Scientist: The target is Terminase, from a Mycobacterium species; the sequence shown may be one domain of it.
Target sequence: MTSVAREIFDRHAKRISAEGRWGAVDHDMLAAYAEACEIYLACKEAVDEYGVLIPGRTTSSERVKNPALVPLNQAREAMRRLALTVPLVDHKAAGERADWDRFLEEIS
Starting nanobody, the first parent: QVQLVESGGGLVQAGGSLRLSCAASGFTFSNYDPHWYRQAPGKEREWVAAILLYGGSIHYADSVKGRFTISRDNAKNTVYLQMNSLKPEDTAVYYCNVHDSTGRPGGPEYWGQGTQVTVSA

The predicted pose of the binder on its target:
Amino acid sequence: MTSVAREIFDRHAKRISAEGRWGAVDHDMLAAYAEACEIYLACKEAVDEYGVLIPGRTTSSERVKNPALVPLNQAREAMRRLALTVPLVDHKAAGERADWDRFLEEIS
Amino acid sequence: QVQLVESGGGLVQAGGSLRLSCAASGFTFSNYDPHWYRQAPGKEREWVAAILLYGGSIHYADSVKGRFTISRDNAKNTVYLQMNSLKPEDTAVYYCNVHDSTGRPGGPEYWGQGTQVTVSA
């Protein structure tokens, strides 16, 4: 995993661990999410620097689509799908707290 | 049987140190992601530290960063929490927890029974 993807992975992993959900998320999908975020960011930088239309061949004033637009859109869609699959968001926070309380009672 | 057993808790004066151990039996520890949690009386459980197998990353709660060190010894099937510069606020029951790092959600997860750490002023 590259340094950018690793930083993204680690940020979410820390938050998910702090929420007590590490065993309830898919770790391989979180890694895939972090890689998709890195691709998205790299493509976004290219679009921000050169614009959505860039010079074409030198024999005319032709403008063509930035080649980063396709992978940018693909990475955005991958991020969306993977965020749901991990999942990144805890939709059951109250239930998870109740499960923790029951666990503590069981081991008391 | 699969077990996690914490040890090394006790009473210590502020500024002191303790080393907690979490010994695993009945499974291969090296494929799991160890976590330490703590719970003080009347408070919610708080995450303290983790070793994540993915990339070997180590993370700490902001309240303990720089003072606590998590480590593992795979040959001994044991995870450690070295706690330095202890404060009264660190008083809690400390729990070790492991999650299967190679499985899907809902894979094997194990908890220890906890070890009491008490830090006197």
Residues are counted straight along each chain. Everything said here about structure and binding comes from computer predictions, not from measurements. Step 1 joins two substitutions, H35M in CDR1 and R104N in CDR3. How does the pair do?

Colleague: It ranks about level with the parent, so the starting design stays. Neither version settles into a pose the model trusts, at either position. That leaves no contacts to reason from, and the result says little about methionine or asparagine here.

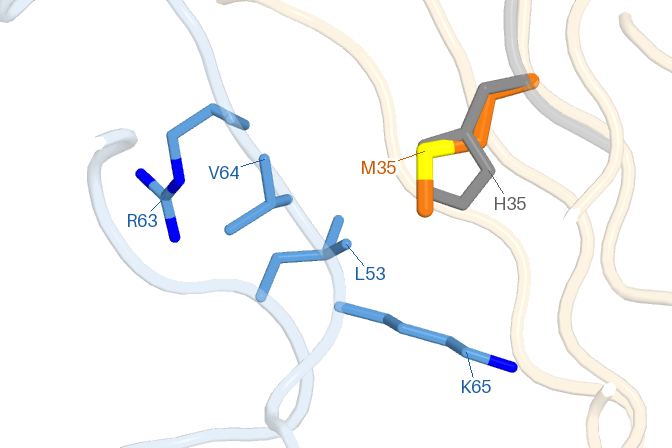
Close-up of H35M, with the old side chain in gray, the new one in orange and target residues Leu53, Arg63, Val64 and Lys65 in blue; the old binder is laid onto the new pose. Throughout, dashed lines are the polar contacts of just the one model drawn; the text counts only contacts that most of the models share.

Scientist: Step 2 turns to CDR3 with D100R, which swaps a negative charge for a positive one. What happens?

Colleague: The design ranks better, and D100R is carried forward. Asp100 has no trusted placement in the old model, while Arg100 comes only marginally close to the target's His27. The target has acidic residues on either side of that histidine, Asp26 and Asp28, so removing a like charge may help. The model shows no salt bridge, though, so that is only a guess.

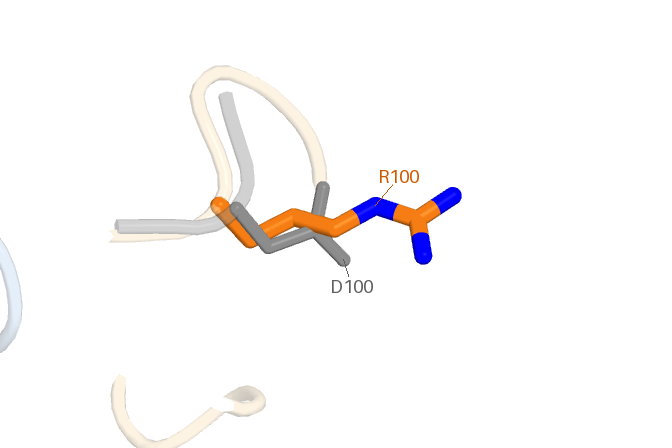
Close-up of D100R, with no target residue close enough to be drawn.

Scientist: Step 3 is S57K in CDR2, a small polar side chain replaced by a long, positively charged one. Is it tolerated?

Colleague: No, it is predicted to be harmful, and the parent stays. In the parent, Ser57 hydrogen-bonds to the target's Asp10. Lys57 rests against Asp10 without that bond, and the neighboring Gly55 loses its backbone hydrogen bond to the target's Arg6. Leu52 does gain contact with Ala13. One likely cost is bringing a second positive charge close to Arg6.

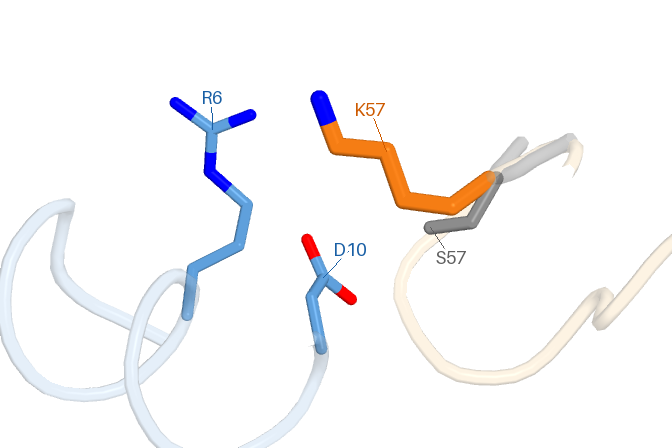
Close-up of S57K, with target residues Arg6 and Asp10 drawn and the old binder laid onto the new pose.

Scientist: Step 4 returns to that position with S57G, plus S101A in CDR3. Where does that land?

Colleague: The pair ranks worse, so both serines remain. Gly57 has no side chain to bond Asp10 and makes only slight contact with Arg6. Position 101 holds His27 through its backbone, and that bond survives the change to alanine. His35 also loses its contact with the target's Ser17. The lost Asp10 bond is a plausible cause, but the two substitutions aren't tested apart.

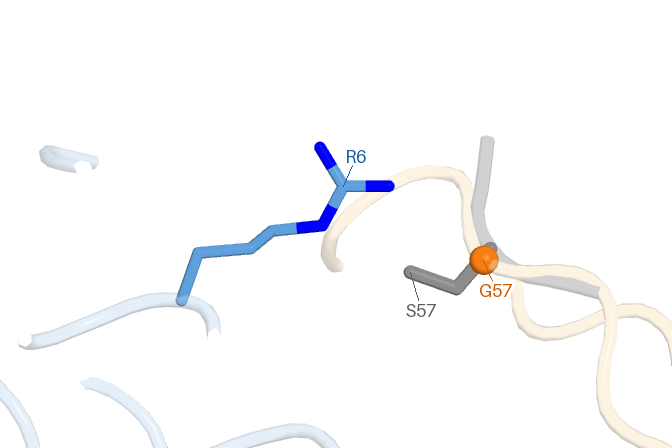
Close-up of S57G, with target residue Arg6 drawn and the old binder laid onto the new pose.

Scientist: Step 5 is D33V in CDR1, trading an acid for a greasy, branched side chain. What does the model say?

Colleague: The modelled interaction gets much weaker, and Asp33 stays. In the parent, Asp33 both hydrogen-bonds to the target's Trp22 and lies against it. With valine, the residue has no placement the model trusts. Valine's side chain can't hydrogen-bond, which probably matters at this spot.

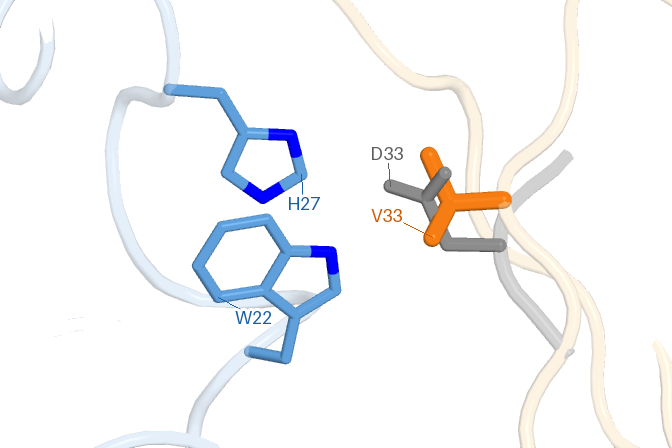
Close-up of D33V, with target residues Trp22 and His27 drawn.

Scientist: Step 6 is G55E in CDR2. Glutamate would sit near Arg6, so the charges look complementary. Do they pay off?

Colleague: They don't; the design ranks worse and the parent is kept. Gly55 uses its backbone to hydrogen-bond Arg6. Glu55 loses that bond and only grazes Arg6, with no salt bridge in its place. The contact between His35 and Ser17 goes too. Opposite charge alone seems not to make up for the missing bond.

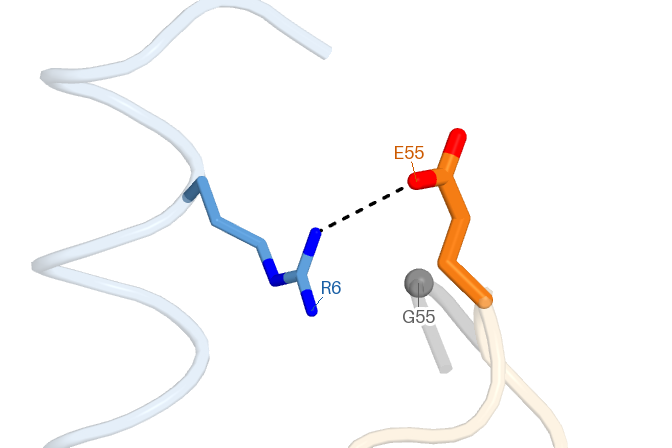
Close-up of G55E, with target residue Arg6 drawn.

Scientist: Step 7 joins Y54E in CDR2 with P105T in CDR3. What is the verdict?

Colleague: Harmful, by prediction, so neither is kept. Tyr54 lies on the target's Phe9 and Ala31, and Pro105 covers Ala24, Val25 and Asp26. Both replacements lack a trusted placement. A charged glutamate is a poor partner for greasy Phe9, which may be part of it, but the pair can't be split from this step.

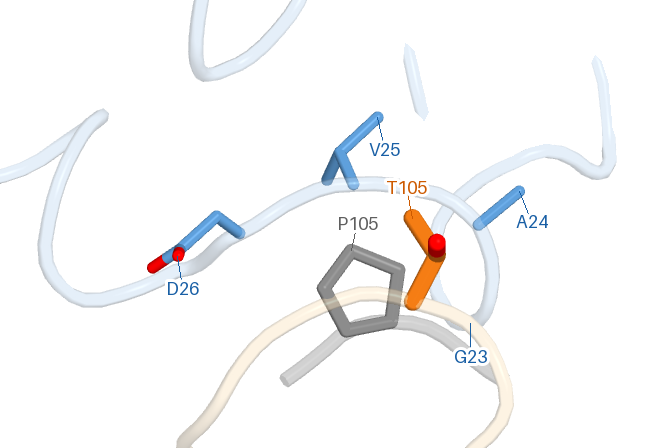
Close-up of P105T, with target residues Gly23, Ala24, Val25 and Asp26 drawn.

Scientist: Step 8 goes back to position 55 with G55N, polar but uncharged. Better or worse than glycine?

Colleague: Neither, really: it is predicted to be harmless, and glycine stays in the parent. Asn55 keeps the backbone bond to Arg6, touches Phe9 and adds a hydrogen bond to Asp10. On paper that is a richer set of contacts, and they don't explain why the ranking fails to move.

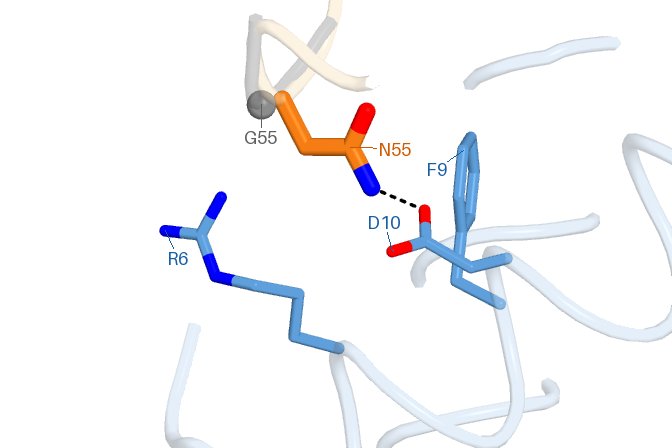
Close-up of G55N, with target residues Arg6, Phe9 and Asp10 drawn.

Scientist: Step 9 tries G55Y, a large aromatic at the same place. And this one?

Colleague: This one is predicted to be helpful, and it becomes part of the parent. Tyr55 keeps the backbone bond to Arg6 while its side chain spreads over Met1, Arg6 and Phe9. Arg100 also gains a backbone hydrogen bond to His27. The broad ring probably suits this partly greasy patch, which glycine leaves uncovered.

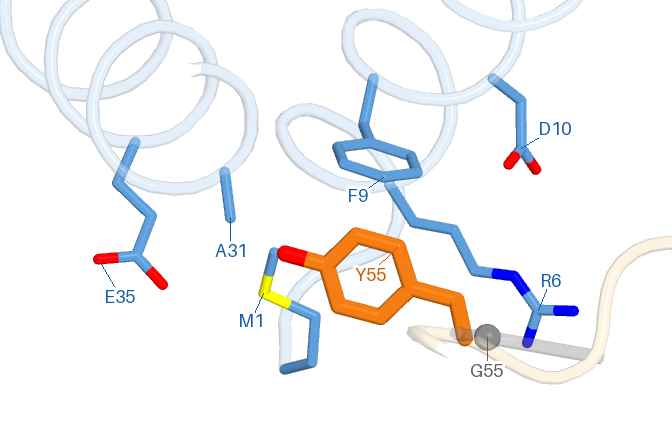
Close-up of G55Y, with target residues Met1, Arg6, Phe9, Asp10, Ala31 and Glu35 drawn.

Scientist: Step 10 is Y54I, next door, replacing an aromatic with an aliphatic. Does the ring matter there?

Colleague: Not noticeably in this test: the ranking hardly shifts, and Tyr54 stays. Ile54 keeps its hold on Phe9 and picks up His27, but gives up Asp28 and Ala31. Elsewhere, Thr102 now touches Asp28, and Lys65 no longer sits near the like-charged Lys14 of the target. Isoleucine is still greasy enough for Phe9, which may be why little is lost.

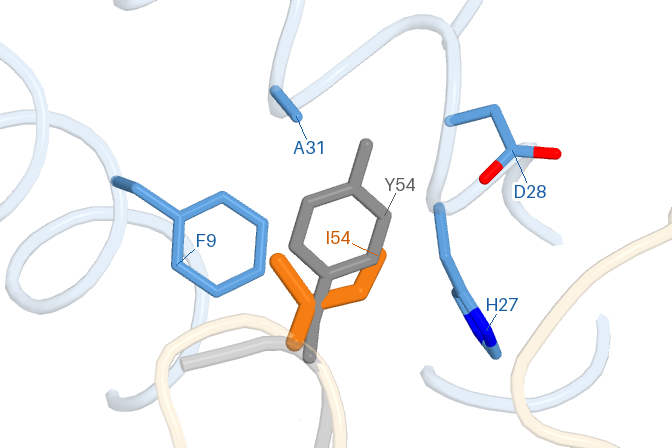
Close-up of Y54I, with target residues Phe9, His27, Asp28 and Ala31 drawn.

Scientist: Step 11 pairs Y55F with G56P, both in CDR2. What changes?

Colleague: Plenty of contacts, but not the ranking, so the parent is unchanged. Phe55 keeps everything Tyr55 touches and adds Ala31. Pro56 makes a backbone hydrogen bond to Arg6, where Gly56 has only a faint contact. Tyr54 gains His27 and a bond to Asp28. Against that, Ser57 loses its bond to Asp10 and Arg100 its bond to His27. Gains and losses may simply offset each other.

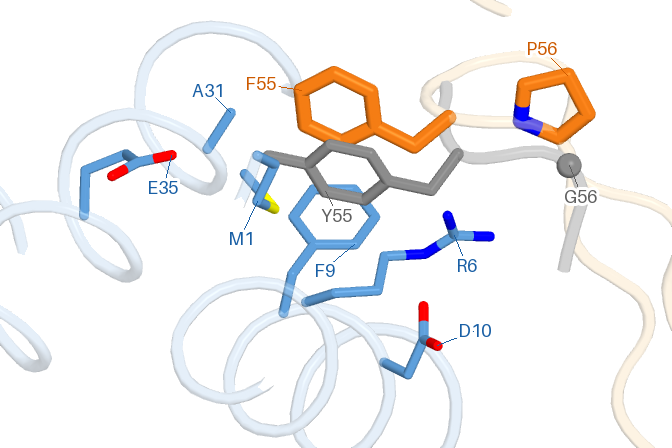
Close-up of Y55F and G56P, with target residues Met1, Arg6, Phe9, Asp10, Ala31 and Glu35 drawn.

Scientist: Step 12 makes two CDR3 substitutions, H99P and P105S. How do they fare?

Colleague: The modelled interaction gets stronger, and both are carried forward. The contacts don't readily explain it. His99 lies on Trp22 and Gly23 and hydrogen-bonds to Gly23's backbone; Pro99 keeps only Trp22. Ser105 has no steady contact, whereas Pro105 covers Ala24, Val25 and Asp26. Backbone bonds from Arg100 and Ser101 to His27, and from Gly106 to Gly23, also vanish. Tyr54 does gain His27 and a bond to Asp28. Credit belongs to the pair, not to either one.

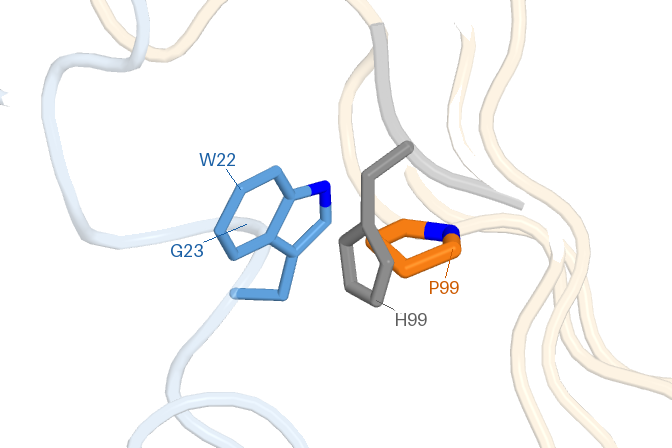
Close-up of H99P, with target residues Trp22 and Gly23 drawn.

Scientist: Step 13 is G103P, another proline in CDR3. Any effect?

Colleague: Next to none in the ranking, and Gly103 stays. It has no steady contact in the parent, while Pro103 covers Ala24, Val25 and Asp26, the patch Pro105 used to occupy. Ser101 also regains its backbone bond to His27. Covering that patch again seems to add little.

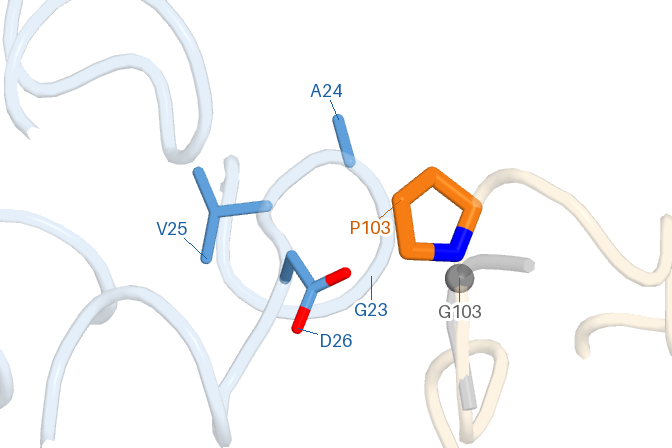
Close-up of G103P, with target residues Gly23, Ala24, Val25 and Asp26 drawn.

Scientist: Step 14 combines L52F and S57N in CDR2. Bigger on both counts; is that an advantage?

Colleague: It ranks worse, so the parent stands. Phe52 adds Ala13 to Leu52's contact with Trp22, and Asn57 bonds both Arg6 and Asp10, where Ser57 bonds only Asp10. Tyr37 also gains a bond to Ser17's backbone. But Tyr54 loses His27, and the binder's Asp62 loses its salt bridge with Lys14. Those losses may outweigh the local gains, and the step can't say which substitution is responsible.

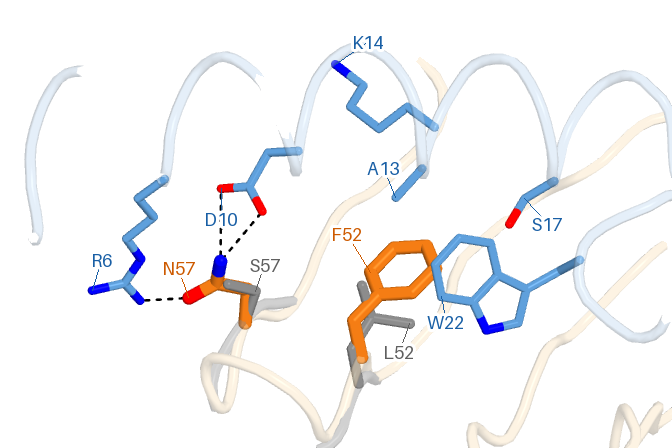
Close-up of L52F and S57N, with target residues Arg6, Asp10, Ala13, Lys14, Ser17 and Trp22 drawn and the old binder laid onto the new pose.

Scientist: Step 15 is L52I, a gentler change at position 52. What does it do?

Colleague: It is predicted to be harmless, no more, and is not carried forward. Ile52 lies on Trp22 just as Leu52 does, which fits two greasy side chains of equal size. Tyr37 gains a bond to Ser17's backbone, Ser57 one to Arg6, and Thr102 touches His27, yet the ranking barely responds.

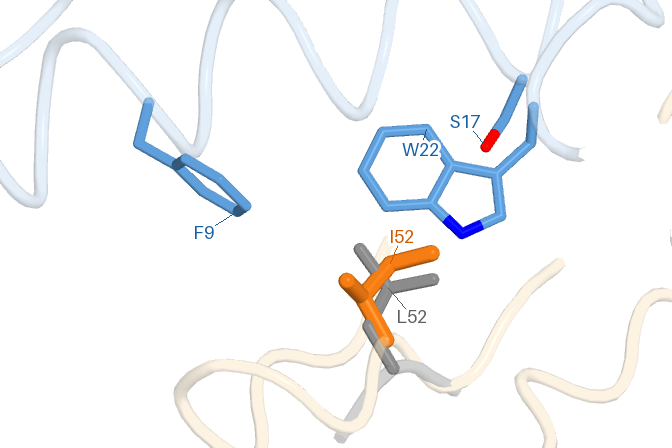
Close-up of L52I, with target residues Phe9, Ser17 and Trp22 drawn and the old binder laid onto the new pose.

Scientist: Step 16 uses L52I again, now with T102Q in CDR3. How does the pair rank?

Colleague: It ranks better and becomes the new parent. Ile52 still rests on Trp22. Thr102 has no steady contact in the parent, whereas Gln102 lies on His27, hydrogen-bonds to it, and also bonds the backbones of Val25 and His27. Since L52I alone makes no real difference, the gain points to T102Q, at least alongside isoleucine. Glutamine's longer polar side chain probably reaches what threonine can't.

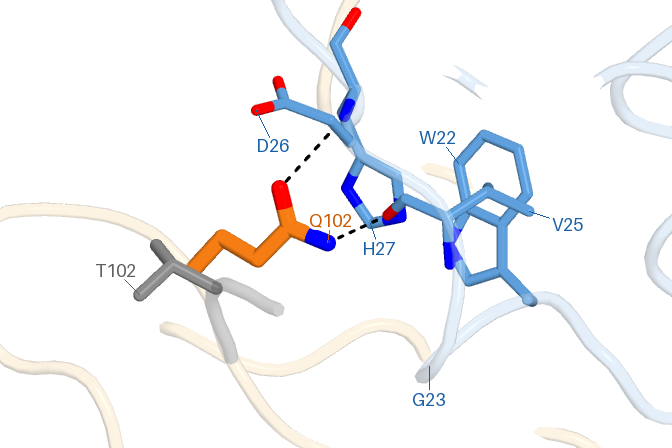
Close-up of T102Q, with target residues Trp22, Gly23, Val25, Asp26 and His27 drawn.

Scientist: Step 17 replaces both neighboring tyrosines in CDR2, with Y54H and Y55G. What follows?

Colleague: The design ranks far worse, and both tyrosines stay. His54 keeps Phe9, His27 and Asp28, including the bond to Asp28, but loses Ala31. Gly55 keeps its backbone bond to Arg6 but no longer covers Arg6 and Phe9. Losing so much aromatic surface at once is the likely problem, though the shares of the two can't be separated.

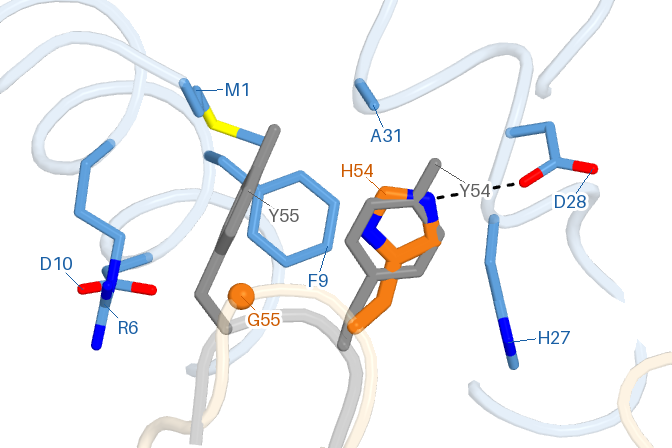
Close-up of Y54H and Y55G, with target residues Met1, Arg6, Phe9, Asp10, His27, Asp28 and Ala31 drawn.

Scientist: So which design finishes on top, and what does it teach?

Colleague: The parent from step 16, which ranks far better than the start and has a confidently modelled interface. It carries L52I, G55Y, H99P, D100R, T102Q and P105S.
Final design: QVQLVESGGGLVQAGGSLRLSCAASGFTFSNYDPHWYRQAPGKEREWVAAIILYYGSIHYADSVKGRFTISRDNAKNTVYLQMNSLKPEDTAVYYCNVPRSQGRSGGPEYWGQGTQVTVSA

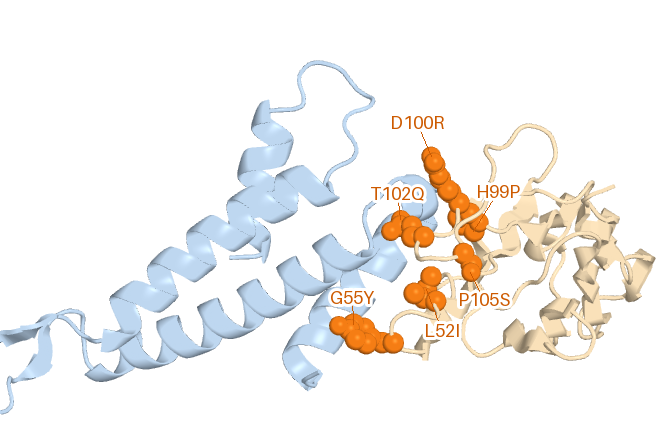
The whole final complex, with the target in pale blue, the binder in pale orange and the side chains that differ from the start as orange spheres.

Scientist: And what does this target want from a binder?

Colleague: The predictions favor a nanobody that grips Trp22 and covers the patch around Arg6 and Phe9. Asp33 should keep its acid for Trp22, since valine there is strongly disfavored. Position 52 wants a mid-sized aliphatic on Trp22; leucine and isoleucine are equivalent, and phenylalanine is doubtful, having been tried only with S57N.

At 55, a broad aromatic is favored over glycine, asparagine adds nothing, and glutamate is disfavored. Position 54 accepts tyrosine or isoleucine; glutamate and histidine appear only in losing pairs. Serine is the safest choice at 57, beside Asp10: lysine does worse, and so do glycine and asparagine, each tested with a partner.

In CDR3, arginine beats aspartate at 100, and a glutamine at 102 that can bond around Val25 and His27 looks valuable. Proline at 99 with serine at 105 is favored only as a pair. Covering Ala24, Val25 and Asp26 appears optional. The framework's Asp62, paired with Lys14, looks worth keeping, though no step changes it directly. Above all, a new contact is not a gain in itself: several substitutions here add contacts and still don't improve the predicted ranking.